Biochemist: The target is Activator of Hsp90 ATPase homolog 1-like protein: METIKIDITILAPASKVWELYTQSAHIAKWNVVDNRWKCGASNVDFREGGEFKNTMSLKDGSYSFDYAGTFESIVPGQKIIYRTKDGRTVVVDFETIDPTTTRISQDIEPDKLNSFESQRQEYYNILNNFHKYVENH

The starting nanobody is: QVQLVESGGGLVQAGGSLRLSCAASGISISYYDMAWYRQDPGKQRALVARISTDGSTIYDDSVKGRFTISRDNAKNTVHLQMNSLKPEDTAVYYCNAIRGIPIEEYWGQGTQVTVSS

This is the structural model for those sequences.
Amino acid sequence: METIKIDITILAPASKVWELYTQSAHIAKWNVVDNRWKCGASNVDFREGGEFKNTMSLKDGSYSFDYAGTFESIVPGQKIIYRTKDGRTVVVDFETIDPTTTRISQDIEPDKLNSFESQRQEYYNILNNFHKYVENH
Amino acid sequence: QVQLVESGGGLVQAGGSLRLSCAASGISISYYDMAWYRQDPGKQRALVARISTDGSTIYDDSVKGRFTISRDNAKNTVHLQMNSLKPEDTAVYYCNAIRGIPIEEYWGQGTQVTVSS
Repeated sequence: METIKIDITILAPASKVWELYTQSAHIAKWNVVDNRWKCGASNVDFREGGEFKNTMSLKDGSYSFDYAGTFESIVPGQKIIYRTKDGRTVVVDFETIDPTTTRISQDIEPDKLNSFESQRQEYYNILNNFHKYVENH
Repeated sequence: QVQLVESGGGLVQAGGSLRLSCAASGISISYYDMAWYRQDPGKQRALVARISTDGSTIYDDSVKGRFTISRDNAKNTVHLQMNSLKPEDTAVYYCNAIRGIPIEEYWGQGTQVTVSS
């Protein structure tokens, strides 16, 4: 199955990128598409076999959904593999380029109901929000 | 290619009714929450009504009791029945489709509703 592959290079140490990616307090701030959205709650049991649930809501209260799943594998500071509640696997890799620069990569099993490129753009937009969050935090 | 095409707008006198229709192609609306938004000049689009995949609905307070949103998944259409129209209902009305995981959002081109006093 062809997967969505995206990456972004962040001007921050890998330890900082890892911390801001994995903690629910930070996830609630960067895991948004644009200024119409908020992450109303983030609940993360960050361990192999742990569950996560991030509630995404429009600020006008008209729509929300849960992005939820289970962590299947965690290699601290390097790799996270999780499976969404609808059964799709996501692989997240953290690569140290140098002491102040980290590449974060995602390999995402696509939803079969929507175009591949449309999904890639949305995941990239969220990853880019994370990029901006890390560099400004 | 996804398209949402609105129809049914026009000019109507206060107290009258209009029925807006939205025909979708390129997606099955059964997987999307569907909505009608309105836009006044110089303002951001504002929610009028939303109908979830399970049929549950949300309405802006200003239209409750007057407007009804409905969906026909088999025909891939969504509708807004607009009764007891007021001059302040004058706006461009947009059809919207949204789902999460990942977030996907589509908009129509809009249809003008004008309510004369």

Structural biologist: Every structure and change in binding here is computed by a predictive model, not measured.

Biochemist: Numbering each chain sequentially, would you expect I to N at binder position 98 to help engagement?

Structural biologist: No, it should hinder it greatly. I98 in CDR3 rests against target W37 and Y63, which probably favor a nonpolar neighbor. The mutant has no reliable placement.

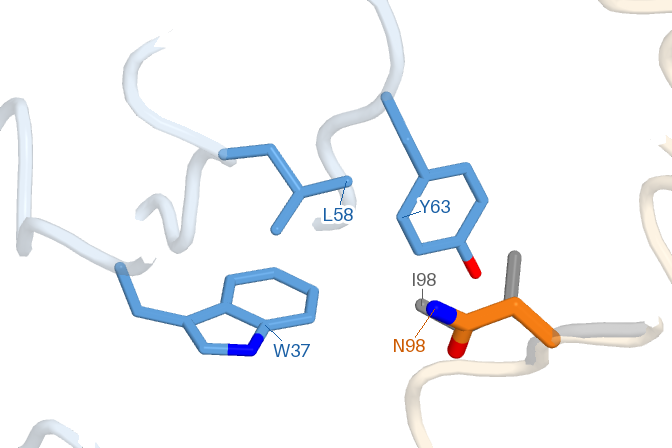
I to N at position 98, overlaid on the earlier pose, with the old side chain gray, the new orange, and target W37, L58 and Y63 blue. These views use one predicted model apiece and draw its polar contacts as dashes; the text goes by what most predictions agree on, which may be fewer bonds.

Biochemist: Is R to I at position 50 with I to T at 103 an improvement or a regression?

Structural biologist: A large predicted regression. R50 in CDR2 hydrogen-bonds to target S62, while I103 in CDR3 meets target V33, W37 and F65. No clear pose emerges, and either substitution could be responsible.

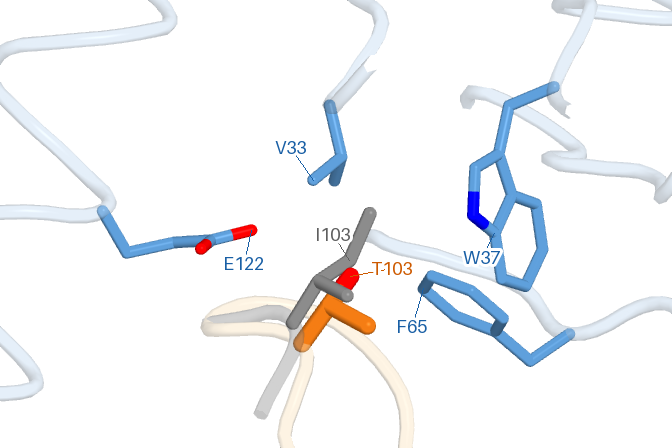
I to T at position 103, with target V33, W37 and F65.

Biochemist: Does I to P at position 103 give better affinity?

Structural biologist: Yes, better predicted affinity, making this the running best. Proline keeps the same partners and may reshape CDR3: R99 gains a hydrogen bond to target N114 and the I101 backbone gains one to target R88, though G100 loses its bond to target Y63.

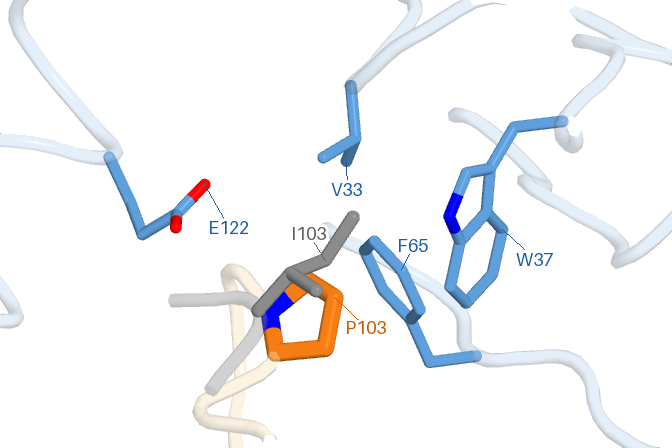
I to P at position 103, with target V33, W37 and F65.

Biochemist: Would I to L at position 101 with P to Y at 103 loosen the hold?

Structural biologist: Yes, the modelled hold loosens sharply. I101 lies against target F65 and Y67, and P103 also meets F65. The new shapes may fit poorly, but their placement is uncertain.

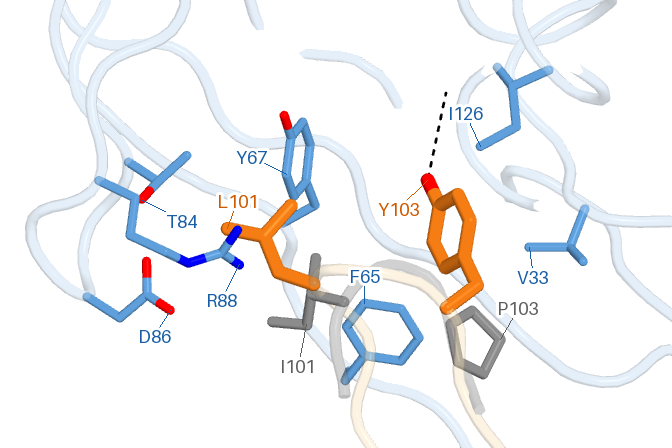
I to L at position 101 and P to Y at 103, with target V33, F65 and Y67.

Biochemist: Should R to Q at position 50 with R to G at 99 help engagement?

Structural biologist: No, it is predicted to hinder it badly, with no dependable pose. Glycine cannot keep R99's salt bridge to target D111, and glutamine may not reproduce R50's bond to target S62.

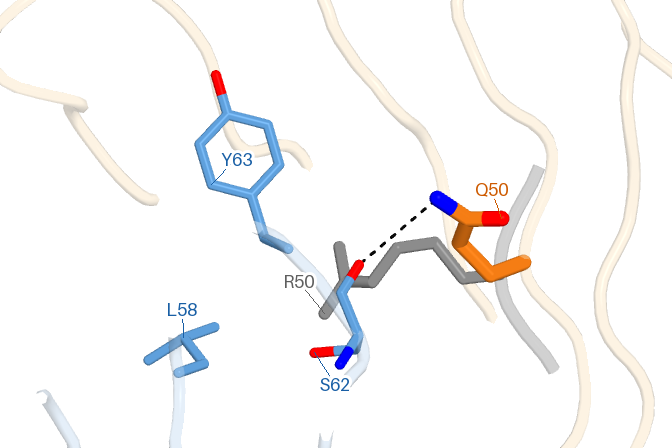
R to Q at position 50, with target L58, S62 and Y63.

Biochemist: Is I to V at position 98 with I to T at 101 a step forward or back?

Structural biologist: A long step back in predicted binding. The pose is unresolved, but both side chains shrink, perhaps covering less of target W37, Y63, F65 and Y67.

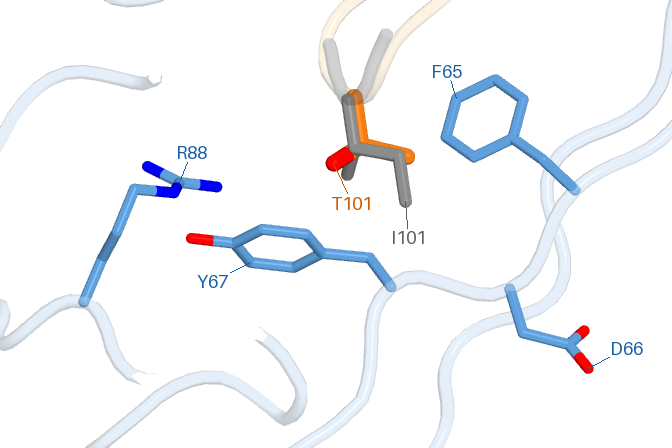
I to T at position 101, with target F65, Y67 and R88.

Biochemist: Does I to L at position 101 with P to Y at 102 improve affinity?

Structural biologist: No, computed affinity is poorer. Y102 hydrogen-bonds to target N31 and lies against Y67, Y123 and I126, where proline met E122 and Y123. But residue 101 leaves target F65, Y67 and R88 for D86, plausibly a poor partner for leucine.

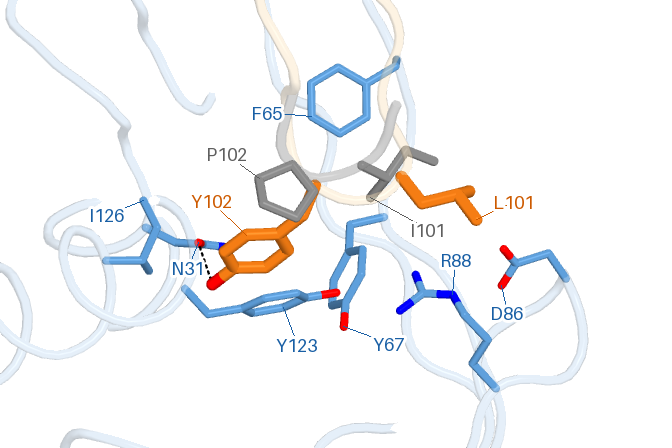
I to L at position 101 and P to Y at 102, with target N31, Y67, D86 and Y123.

Biochemist: Would I to Y at position 98 with E to H at 104 loosen the hold?

Structural biologist: Yes, it is expected to loosen greatly, leaving no convincing pose. Tyrosine may be too bulky beside target W37 and Y63, though replacing E104, which touches target N114 and S118, could also matter.

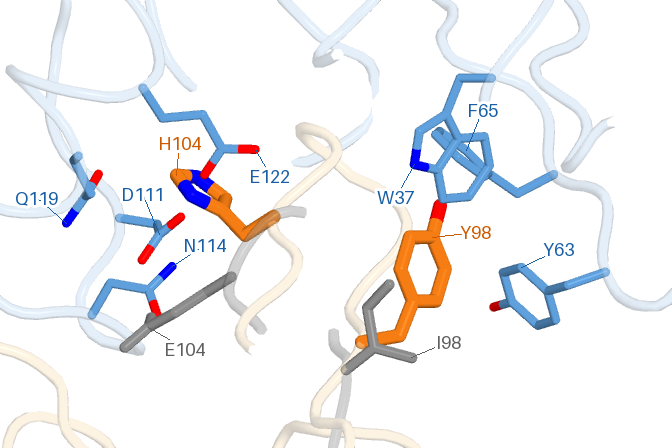
I to Y at position 98 and E to H at 104, with target W37, Y63 and N114.

Biochemist: Would you expect Y to R at position 32 to help engagement?

Structural biologist: No, modelled engagement is far weaker, and the mutant cannot be placed reliably. Y32 in CDR1 has no consistent target partner in the running best, so contacts don't explain this.

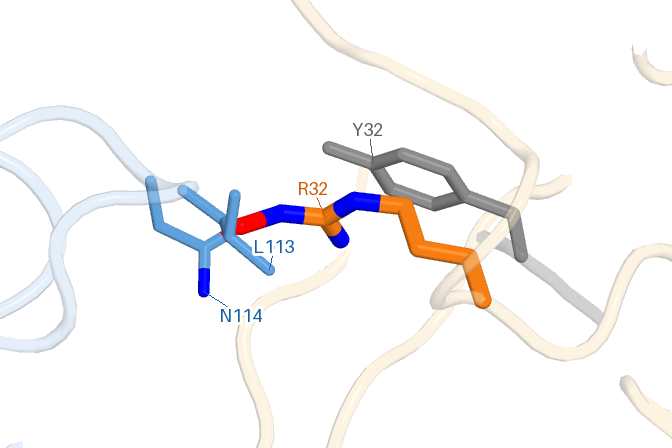
Y to R at position 32, with target L113 and N114.

Biochemist: Is R to Y at position 99 an improvement or a regression?

Structural biologist: A predicted regression. Tyrosine still touches target L113 but loses the salt bridge to D111 and the hydrogen bond to N114, suggesting that positive charge matters here.

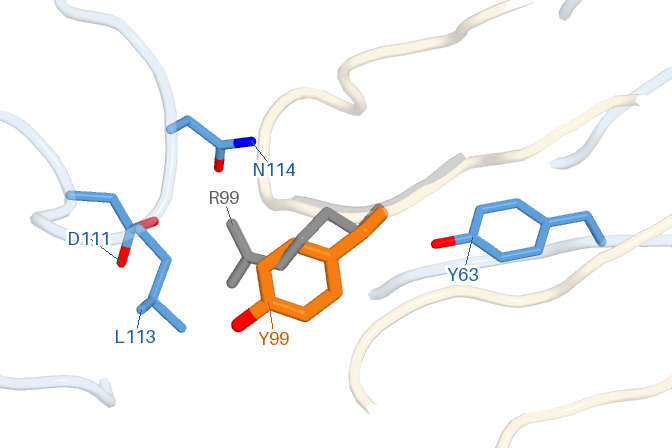
R to Y at position 99, with target D111, L113 and N114.

Biochemist: Does R to Y at position 50 with R to H at 99 give better affinity?

Structural biologist: No, computed affinity is much poorer, and the pose is uncertain. Histidine, shorter and mostly neutral, probably cannot bridge to target D111, and tyrosine may suit target S62 less well than arginine.

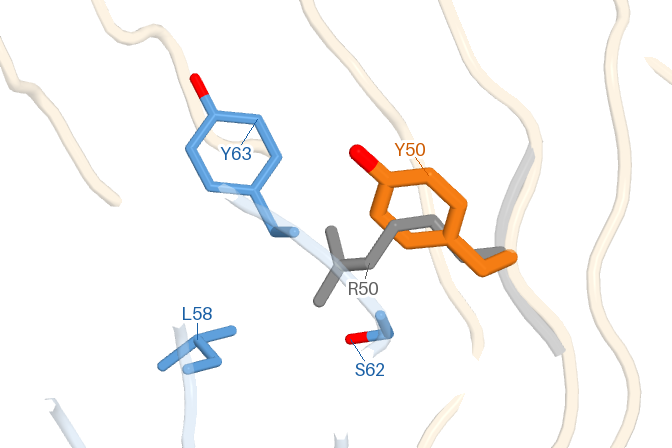
R to Y at position 50, overlaid on the earlier pose, with target L58, S62 and Y63.

Biochemist: Would I to Y at position 101 with E to L at 104 loosen the hold?

Structural biologist: No, the predicted hold tightens greatly, and this becomes the running best. Y101 keeps target F65 and trades Y67 and R88 for N31, V33, W37, M56 and I126, hydrogen-bonding to the backbone of N31 and V33. Tyrosine seems suited to this nonpolar pocket with polar backbone groups within reach. L104 adds target Q119 to N114 and S118, so neither substitution gets sole credit. Binder Y32 and G100 also gain hydrogen bonds to target N114 and Y63, respectively, while R99 loses its bond to N114.

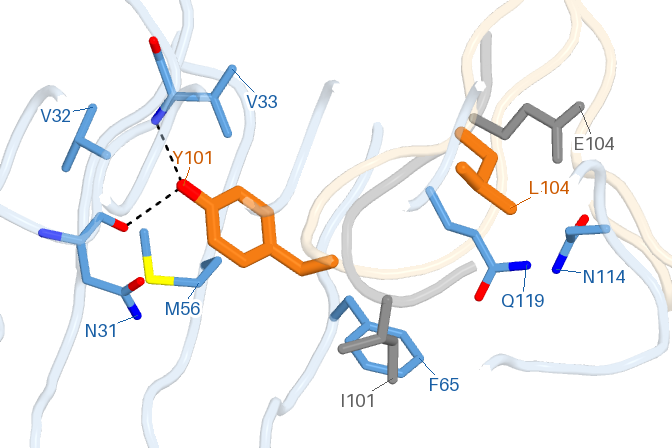
I to Y at position 101 and E to L at 104, with target N31, V33, M56, F65 and Q119.

Biochemist: Should Y to T at position 32 with G to F at 100 help engagement?

Structural biologist: No, it is expected to hinder it severely, with no trustworthy placement. Threonine may not reach target N114, and phenylalanine could distort the backbone that bonds to target Y63.

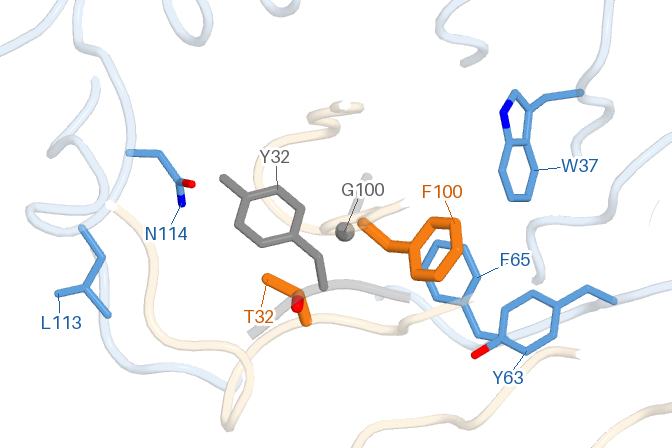
Y to T at position 32 and G to F at 100, with target Y63 and N114.

Biochemist: Is P to Y at position 103 with Y to T at 106 a gain or a loss?

Structural biologist: A large loss in computed binding. Y103 adds target F65 and E122 to V33 and W37, while T106 gives up a faint contact with target S115. The loop may shift, since R99 loses its bridge to target D111 and Y101 its bond to target N31.

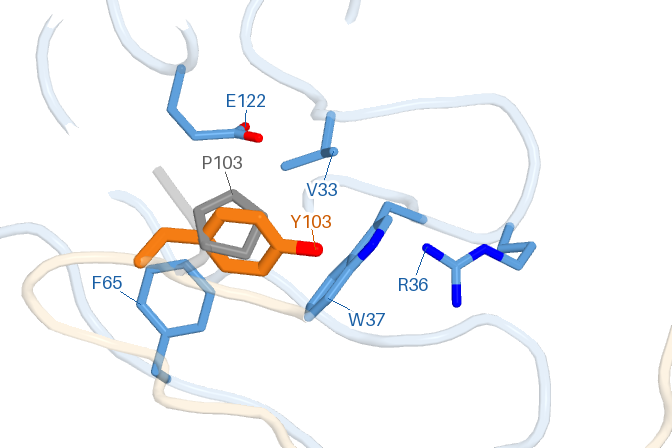
P to Y at position 103, with target V33, W37, F65 and E122.

Biochemist: Does R to K at position 99 with L to A at 104 improve affinity?

Structural biologist: Yes, predicted affinity improves, giving a new running best. Lysine keeps the bridge to target D111 but leaves L113. Alanine only grazes target N114, where leucine also met S118 and Q119. These contacts don't explain the gain.

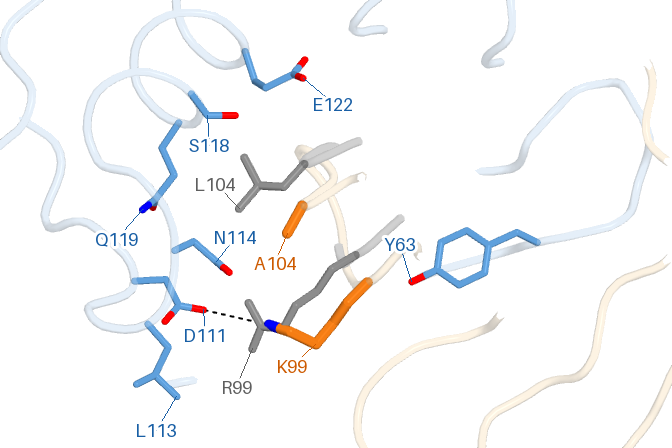
R to K at position 99 and L to A at 104, with target D111, L113 and N114.

Biochemist: Would D to N at position 33 with P to L at 103 loosen the hold?

Structural biologist: Yes, the modelled hold is much looser. Binder residue 33, already against target Y63, now hydrogen-bonds to it, and L103 adds target V33 to W37. However, Y101 loses its bond to target N31 and framework L47 leaves target S62, which may outweigh those additions.

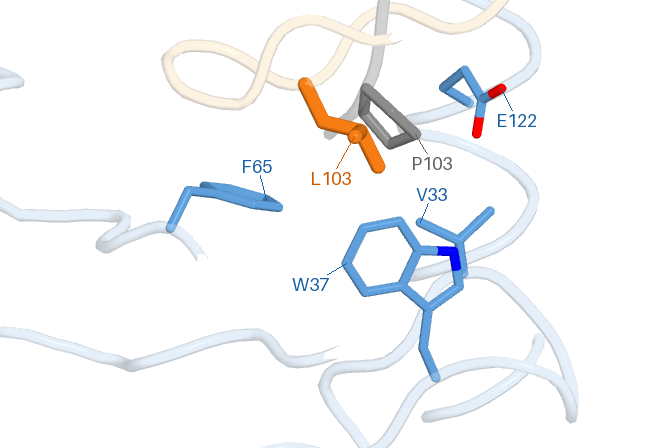
P to L at position 103, with target V33 and W37.

Biochemist: Which design is best overall?

Structural biologist: The one carrying K99, Y101, P103 and A104, predicted to bind far better than the start, with a confidently modelled interface: QVQLVESGGGLVQAGGSLRLSCAASGISISYYDMAWYRQDPGKQRALVARISTDGSTIYDDSVKGRFTISRDNAKNTVHLQMNSLKPEDTAVYYCNAIKGYPPAEYWGQGTQVTVSS

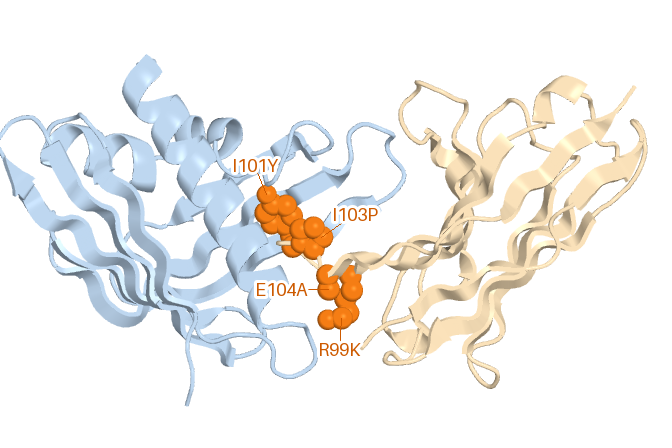
The final complex, with the target pale blue, the binder pale orange, and side chains differing from the start as orange spheres.

Biochemist: What does this target want from a binder?

Structural biologist: The predictions favor a CDR3 that covers the target's nonpolar patch: isoleucine at 98 against W37 and Y63, tyrosine at 101 reaching the backbone of N31 and V33, and prolines at 102 and 103 against Y123 and W37, respectively. They also favor a positive charge at 99 for target D111, while alanine suffices at 104. Binder Y32, R50 and G100 supply hydrogen bonds and seem worth keeping. Avoid asparagine at 98, arginine at 32 and losing the charge at 99. Larger residues at 100, 102 and 103 also look unfavorable, though that evidence comes mostly from paired substitutions.